Antibody Fv design against a tyrosine-type recombinase/integrase

A histidine at the end of a helix, ringed by antibody side chains, was the landmark of this site on a tyrosine-type recombinase/integrase from Alphaproteobacteria. The helix offered alanines, leucines and glutamates, and beyond it lay a proline-bearing loop and nearby arginines. Every structure and effect described here came from a computed model of the complex, not from measurement.

Target sequence: MARIPTPERLPVVLSTEEVALLLAHAPNLKYRAVLSIAYGCGLWVSEVAHLKVADIDSARMLIRVEQGKGRKDRYVMLAPDLLDLLRRWWKERRPQDWLFPGLHLIDF

Starting Fv: VH: QVQLLESGGKLVKPGGSLRLSCAASGFTFDYEKDIWIRQAPGKGLEWISYISRNSDSIIYADSLMGRFTISRDNAKNSLYLQMNSLRTEDTAVYYCARESLYRGRRNNRLILEVHWGQGTLVTVSS VL: DIVMTQSPLSLPVTPGEPASISCRSSQSLFIIIGYYVLEWYLQKPGQSPQLLIYLASKRFSGVPDRFSGSGSGTDFTLKISRVEAEDAGVYYCMQLYDYPRTFGGGTKVEIK

Modelled complex:
Amino acid sequence: MARIPTPERLPVVLSTEEVALLLAHAPNLKYRAVLSIAYGCGLWVSEVAHLKVADIDSARMLIRVEQGKGRKDRYVMLAPDLLDLLRRWWKERRPQDWLFPGLHLIDF
Amino acid sequence: QVQLLESGGKLVKPGGSLRLSCAASGFTFDYEKDIWIRQAPGKGLEWISYISRNSDSIIYADSLMGRFTISRDNAKNSLYLQMNSLRTEDTAVYYCARESLYRGRRNNRLILEVHWGQGTLVTVSS
Amino acid sequence: DIVMTQSPLSLPVTPGEPASISCRSSQSLFIIIGYYVLEWYLQKPGQSPQLLIYLASKRFSGVPDRFSGSGSGTDFTLKISRVEAEDAGVYYCMQLYDYPRTFGGGTKVEIK
């Protein structure tokens, strides 16, 4: 299940080439999308796991990252290529609430 | 070094079934994908299926129309392709391949390894 | 499925001369800035395919520096700066952008 290294378990610095290798060899579209958000937006894998479909704002090209109770939400840029990838993921799985159903249940 | 050896290719009548095996030797890595690729006589390469190390991700080319099943046995370091309802257009050399990523110990770089077997011929003919 | 189109289909080359092979994908193979998920393989007569180039431009371990890959988006090129007799065979591109993975139709390089 968790054969792909998470950002929390990878070396401190990965080259762009190494990130490209990890993305090219992701076992499925889900893990490619998760890794693309983590590396492209600078999010912890645990933050990616708790994203909801509603957090993707394609009109403003932003992703909302909930910070917890009493803290202001954080927003990160959504690149056009990343939006294209997320749309492919949506077409495959059709998530309704959690962007990556079941991922939030996995201990990272 | 990783070495792959396919076996099980033979002449089969249309409608028949055949199981191919691929025995791997050498080290295993955290990021392994085992793949079947085929090549019809005089034709190009066709990717047909892959399976992840833990068998939790399996993909088939649409052209197989559900007739083939990929599996692996990690205890035996072996990959299998069960082929059913064979047709003459399935005539090909079948290759297994392994793609691996691992962390190099000396320079801590991510290293790609790709290994192919020698192929096994499946002929589907009356 | 992503369609990969190669040209030319056949490329006769005199030893010592350059060769250039084109691969076009039906959609962008962009994965991250600076990198595209395209591979080049060589299948020598009677042999299994061997990887030459990954991420469109990176030479695989042990591949001579006369081989180079370039391109972006949907258009990719493999170049051999000085073709040698051992370079004869069929060259294939393959995309790793989506599943199923798909190969181009191949380019046969023949040494005159």

Numbering is sequential along each chain and follows no antibody scheme. HC and LC mark the binder's heavy and light chains. At the start, the HC surrounded target His25 and reached Pro27, while the LC covered the helix from Thr16 to Ala24 and met Arg32 and Arg88. Each round was compared with the parent sequence, the best design up to that point.

Round 1. HC F29L + HC L101W + LC L96D was strongly disfavored by the calculation. In the parent, HC Leu101 packed against target Leu21, Leu22 and His25, the backbone of LC Leu96 hydrogen-bonded to target Arg32, and HC Phe29 only grazed target Arg3. The variant could not be placed reliably on the target, so its contacts were unknown. Tryptophan may have been too bulky for the leucine's place, but any of the mutations could have been responsible. The parent was kept.

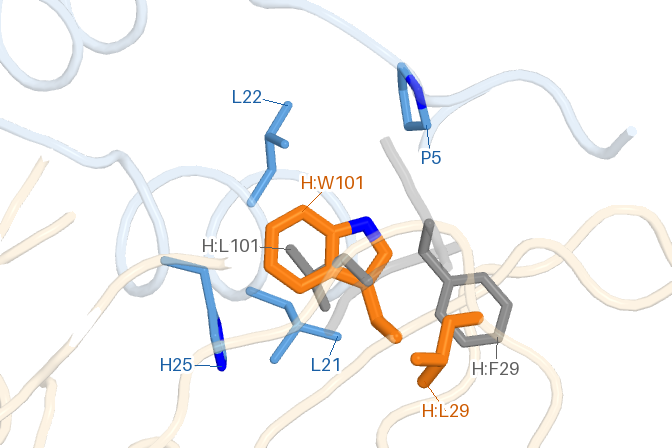
HC L101W + HC F29L near target Pro5, Leu21, Leu22 and His25, with old side chains in gray, new ones in orange and target residues in blue. Throughout, dashed lines are the polar contacts of just the one model drawn; some don't hold up in repeat predictions, and the text doesn't count them.

Round 2. HC E99D left predicted binding about the same. HC Glu99 in CDR-H3 had hydrogen-bonded to target His25, whereas the shorter aspartate simply rested against it. That bond apparently added little, or the packing made up for it. Glutamate stayed.

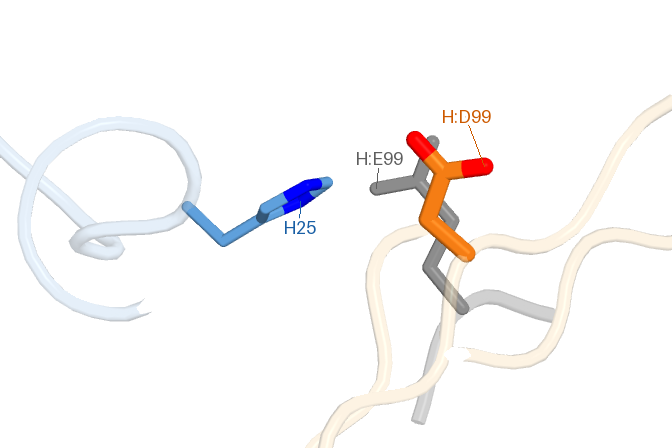
HC E99D beside target His25.

Round 3. LC Y97D was computed to be favorable. LC Tyr97 in CDR-L3 had packed on target Arg88 and made a backbone hydrogen bond to Arg32. Aspartate formed salt bridges and backbone hydrogen bonds with both arginines. Nearby, LC Leu96 lost its bond to target Arg32, and LC Arg101 no longer sat close to that like charge. A carboxylate probably suited this positive patch better than an aromatic ring, and the variant became the parent sequence.

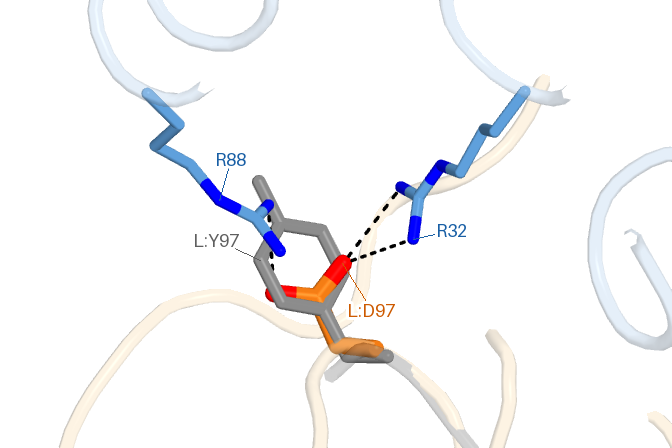
LC Y97D with target Arg32 and Arg88.

Round 4. HC Y50R + HC L110E + LC D97N was expected to be a weaker binder. Neutral LC Asn97 still hydrogen-bonded to target Arg32 but gave up the salt bridges. HC Arg50 kept the tyrosine's bond to the target Pro27 backbone without its packing. HC Leu110 had lain against target Glu18 and Leu22, with a backbone bond to Glu18, whereas glutamate made no lasting contact, perhaps repelled by the like charge. Each loss could have contributed, and none of the mutations was kept.

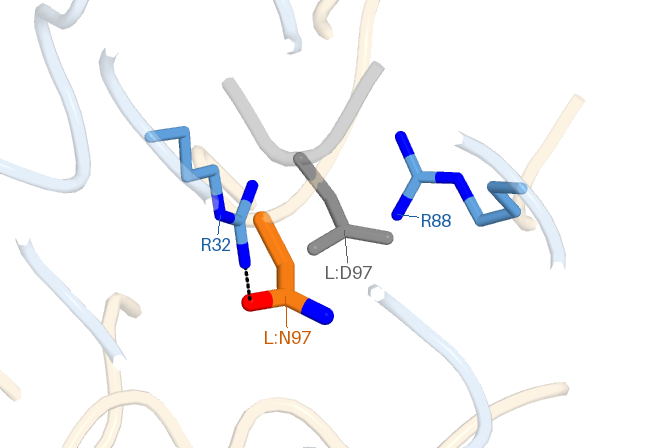
LC D97N with target Arg32 and Arg88.

Round 5. HC Y31N was computed to be roughly neutral. HC Tyr31 in CDR-H1 had packed on target Ile4 in the starting model but had no stable contact in the current parent. Asparagine merely brushed target Arg3 and Pro5. The position appeared peripheral, and the parent was unchanged.

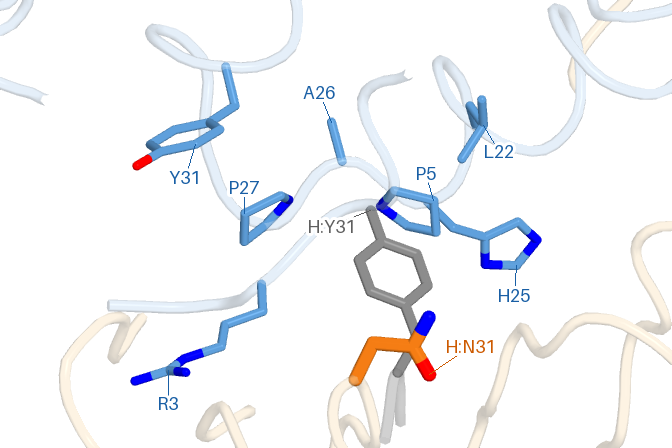
HC Y31N with surrounding target residues, including Arg3, Pro5 and His25.

Round 6. The calculation disfavored LC F30Y + LC Y35L + LC L96F. LC Tyr30 packed on target Asp81 as phenylalanine had. LC Leu35 retained the tyrosine's contacts with target Thr16 and Ala20 but not Glu17, which LC Tyr54 now packed against. LC Phe96 pressed on target Ala24, which leucine had hardly touched. Across the interface, HC Lys33 lost its packing on target His25, and HC Tyr50 and Ser57 lost their bonds to the target Pro27 backbone. The mutations may have shifted the whole Fv, and they were dropped.

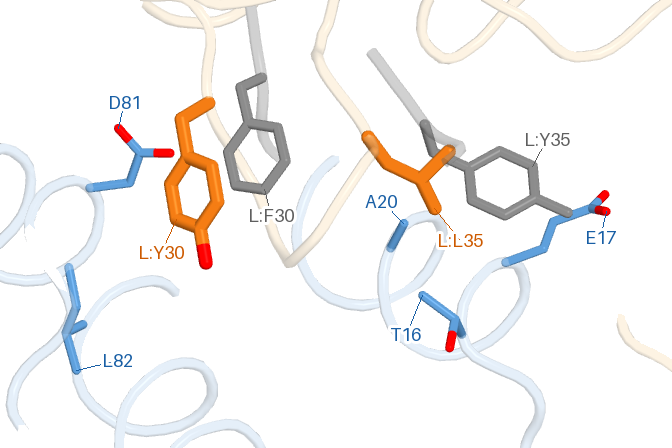
LC Y35L + LC F30Y near target Thr16, Glu17, Ala20 and Asp81.

Round 7. HC D30P + HC L101K + LC Y99N was computed to be unfavorable. Proline removed the salt bridge between HC Asp30 and target Arg3. HC Lys101 still packed on target Leu22 and His25 and bonded to the His25 backbone, but it left Leu21, which HC Leu110 took up. LC Asn99 lost the tyrosine's bond to the target Ala26 backbone, and LC Arg101 lost its bond to the target Ala24 backbone. A charge beside the target leucines and a smaller residue at the loop were both plausible costs. The parent stood.

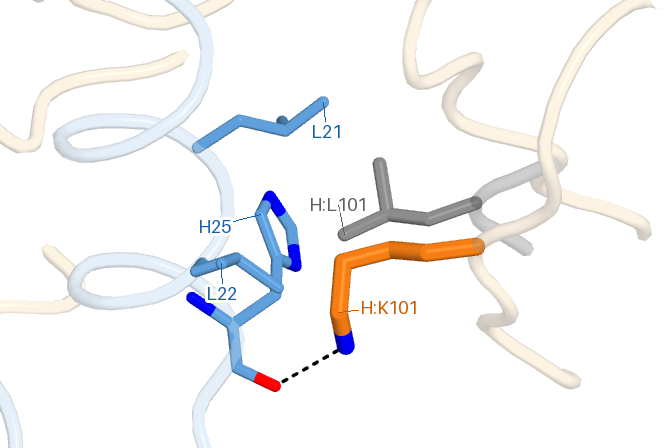
HC L101K against target Leu21, Leu22 and His25.

Round 8. HC Y31N + LC I33H was favored by the calculation. HC position 31 made no steady contact with either side chain. In CDR-L1, LC His33 packed on target Thr16, which isoleucine had only skimmed, and LC Ile32 exchanged its contact with target Thr16 for one with Leu23. HC Ser57 lost its bond to the target Pro27 backbone. Because HC Y31N alone had been neutral on this same parent, histidine was the likelier source of the gain, perhaps fitting the polar threonine better. Both mutations entered the parent sequence.

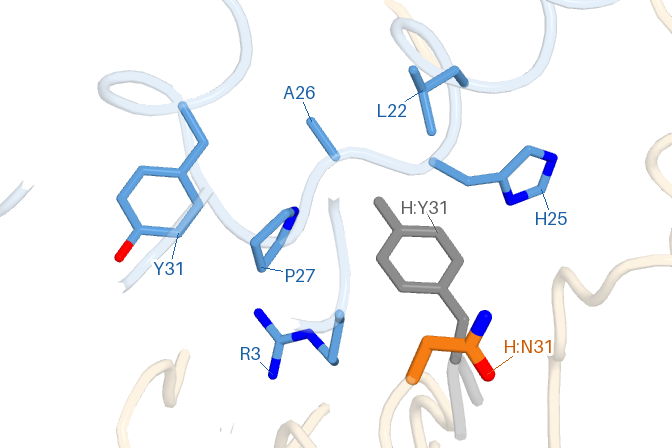
HC Y31N with target residues in its vicinity, including Arg3, His25 and Pro27.

Round 9. HC S57T + LC I32S + LC Y99W gave what was expected to be a stronger binder. LC Tyr99 had by now only fleeting contact with the target loop, whereas tryptophan lay against Pro27, Asn28, Leu29 and Arg32. HC Thr57 reproduced the serine's packing on target Pro27 and hydrogen bond to Asn28. LC Ser32 gave up most of the isoleucine's contact with target Val19, Ala20 and Leu23, while LC Ile31 gained packing on target Ala20. The broad indole ring offered the most plausible explanation, although it was not tested alone. All three mutations were carried forward.

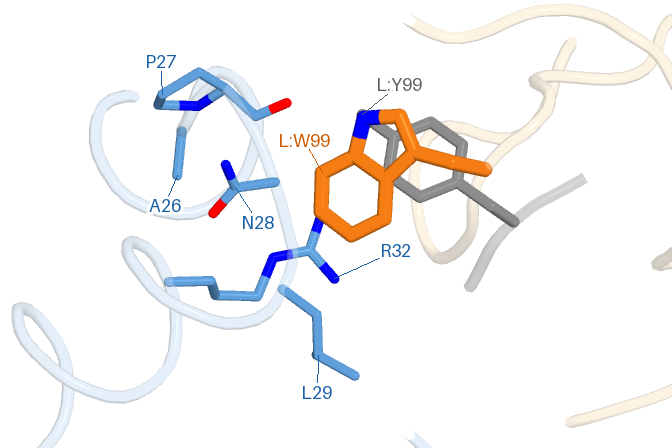
LC Y99W beside target Ala26, Pro27, Asn28, Leu29 and Arg32.

Round 10. Weaker binding was predicted for LC F30Y + LC L55Y. LC position 30 again packed on target Asp81 with either ring. In CDR-L2, LC Tyr55 kept the leucine's packing on target Ala20 and Leu21, added Glu17, and hydrogen-bonded to the Glu17 and Leu21 backbones. However, LC Tyr54 lost its bond to target Glu17 and HC Leu110 came off target Leu22, though HC Thr57 gained packing on target Asn28. The larger ring may have won its contacts at its neighbors' expense, but LC F30Y could not be cleared. Neither was retained.

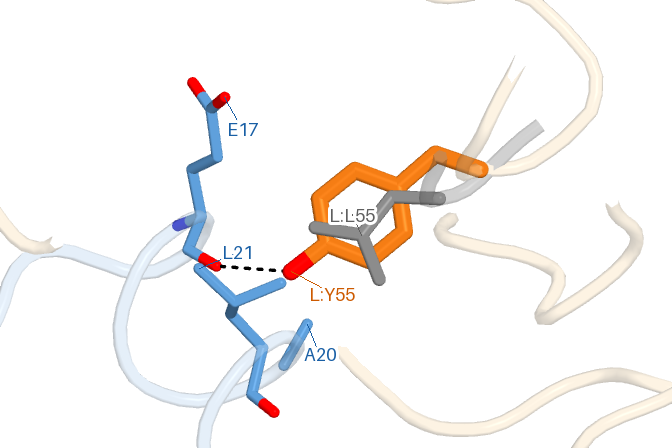
LC L55Y against target Glu17, Ala20 and Leu21.

Round 11. HC L110G + HC L112I + LC L55A was computed to be highly unfavorable. These leucines had together covered target Glu18, Ala20, Leu21, Leu22 and His25. HC Gly110 and LC Ala55 made no persistent contact, and the beta-branched HC Ile112 left target Leu21 and scarcely reached His25. HC Lys33 and Tyr50 also lost their bonds to the backbones of target His25 and Pro27, respectively. Stripping the nonpolar cover from the helix probably loosened the wider interface. The parent was kept.

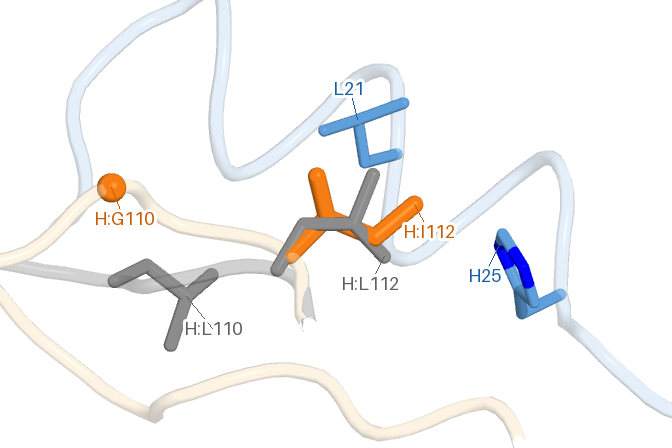
HC L110G + HC L112I near target Leu21 and His25, with the old binder laid onto the new pose.

Round 12. The calculation was essentially indifferent to HC E32G. Neither glutamate nor glycine at this CDR-H1 position held a contact with the target. HC Leu110 lost its packing on target Leu22 without an evident penalty. The mutation was not adopted.

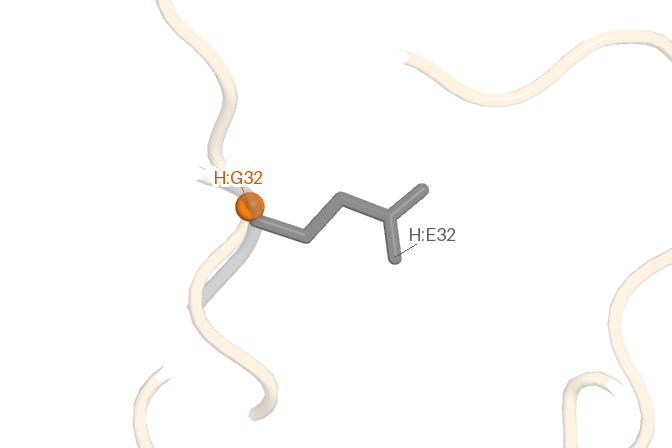
HC E32G, with no target residue close enough to be drawn.

Round 13. HC K33N + HC Y50F + HC E113L was expected to bind about as well as the parent. HC Asn33 preserved the lysine's bond to the target His25 backbone but not its packing on His25 and Pro27. HC Phe50 stayed on target Pro27 while losing the hydroxyl's backbone bond, suggesting that the ring mattered more. HC position 113 stayed out of contact before and after. The parent remained.

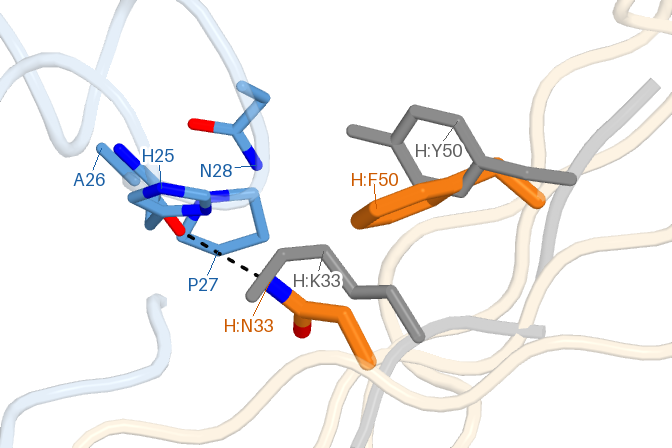
HC K33N + HC Y50F near target His25, Ala26, Pro27 and Asn28.

Round 14. HC Y50F + HC E99D + HC E113L was neither favored nor disfavored by the calculation. HC Phe50 again kept only the packing on target Pro27, HC Asp99 lost the glutamate's bond and barely reached target His25, and HC Leu113 made no stable contact. HC Asp56 gained a hydrogen bond to target Tyr31, and HC Thr57 packed on target Asn28, which may have offset the losses. Nothing was carried forward.

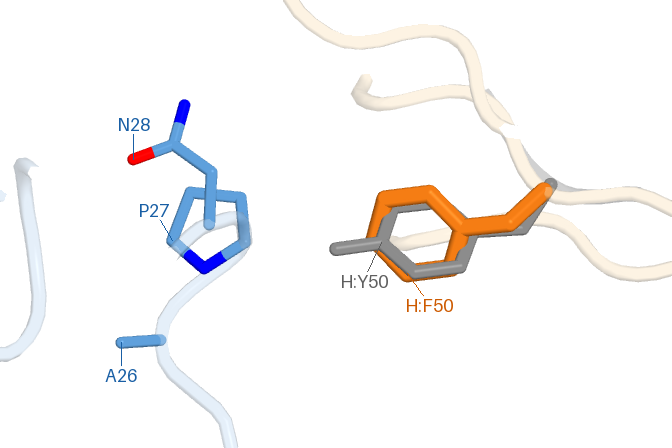
HC Y50F beside target Ala26, Pro27 and Asn28.

Round 15. For HC K33N + HC E99D + HC E113L, computed binding was little changed. HC Asn33 again traded away the lysine's packing while holding the target His25 backbone. HC Asp99 this time both bonded to and packed on target His25, HC Thr57 packed on target Asn28, and HC Leu113 remained clear of the target. The polar contacts around the histidine seemed to accept shorter side chains without benefiting from them. The parent was retained.

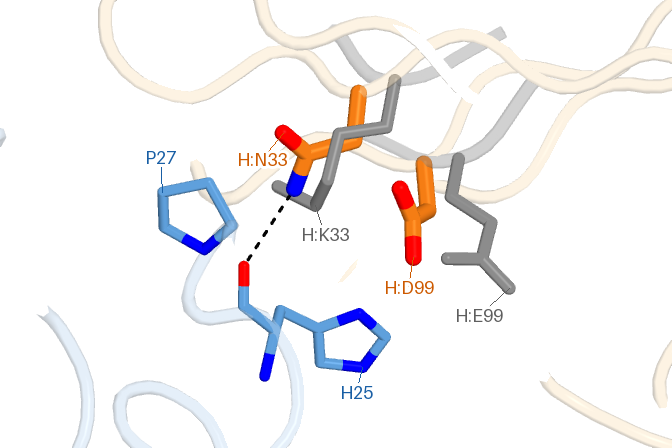
HC K33N + HC E99D around target His25 and Pro27.

The best design overall was that of round 9, carrying HC Y31N + S57T and LC I32S + I33H + Y97D + Y99W. It was expected to be a much stronger binder than the starting Fv, and its interface was modelled with confidence.

Final Fv: VH: QVQLLESGGKLVKPGGSLRLSCAASGFTFDNEKDIWIRQAPGKGLEWISYISRNSDTIIYADSLMGRFTISRDNAKNSLYLQMNSLRTEDTAVYYCARESLYRGRRNNRLILEVHWGQGTLVTVSS VL: DIVMTQSPLSLPVTPGEPASISCRSSQSLFISHGYYVLEWYLQKPGQSPQLLIYLASKRFSGVPDRFSGSGSGTDFTLKISRVEAEDAGVYYCMQLDDWPRTFGGGTKVEIK

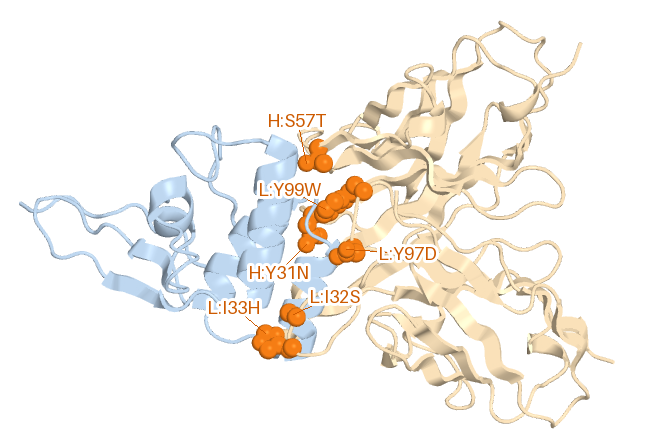
The whole final complex, with the target in pale blue, the binder in pale orange and side chains that differ from the start as orange spheres.

The predictions favored a nonpolar center with matched charges at its edges. Leucines at HC 101, 110 and 112 and LC 55 covered the helix around target Leu21, Leu22 and His25. Target Arg32 and Arg88 called for a carboxylate at LC 97, the only gain shown by a single mutation, with LC Asp98 alongside it, while LC Tyr54 and Lys58 held target Glu17. The target's Pro27 loop appeared to suit aromatic rings, tryptophan at LC 99 and tyrosine or phenylalanine at HC 50, and target Thr16 appeared to suit histidine at LC 33. HC 31, 32 and 113 tolerated the substitutions tried, and HC 33 and 99 accepted shorter polar residues. On the evidence of combined mutations, the predictions argued against shrinking, enlarging or charging the central leucines, neutralizing LC Asp97, and adding hydrogen bonds at the cost of established neighboring contacts.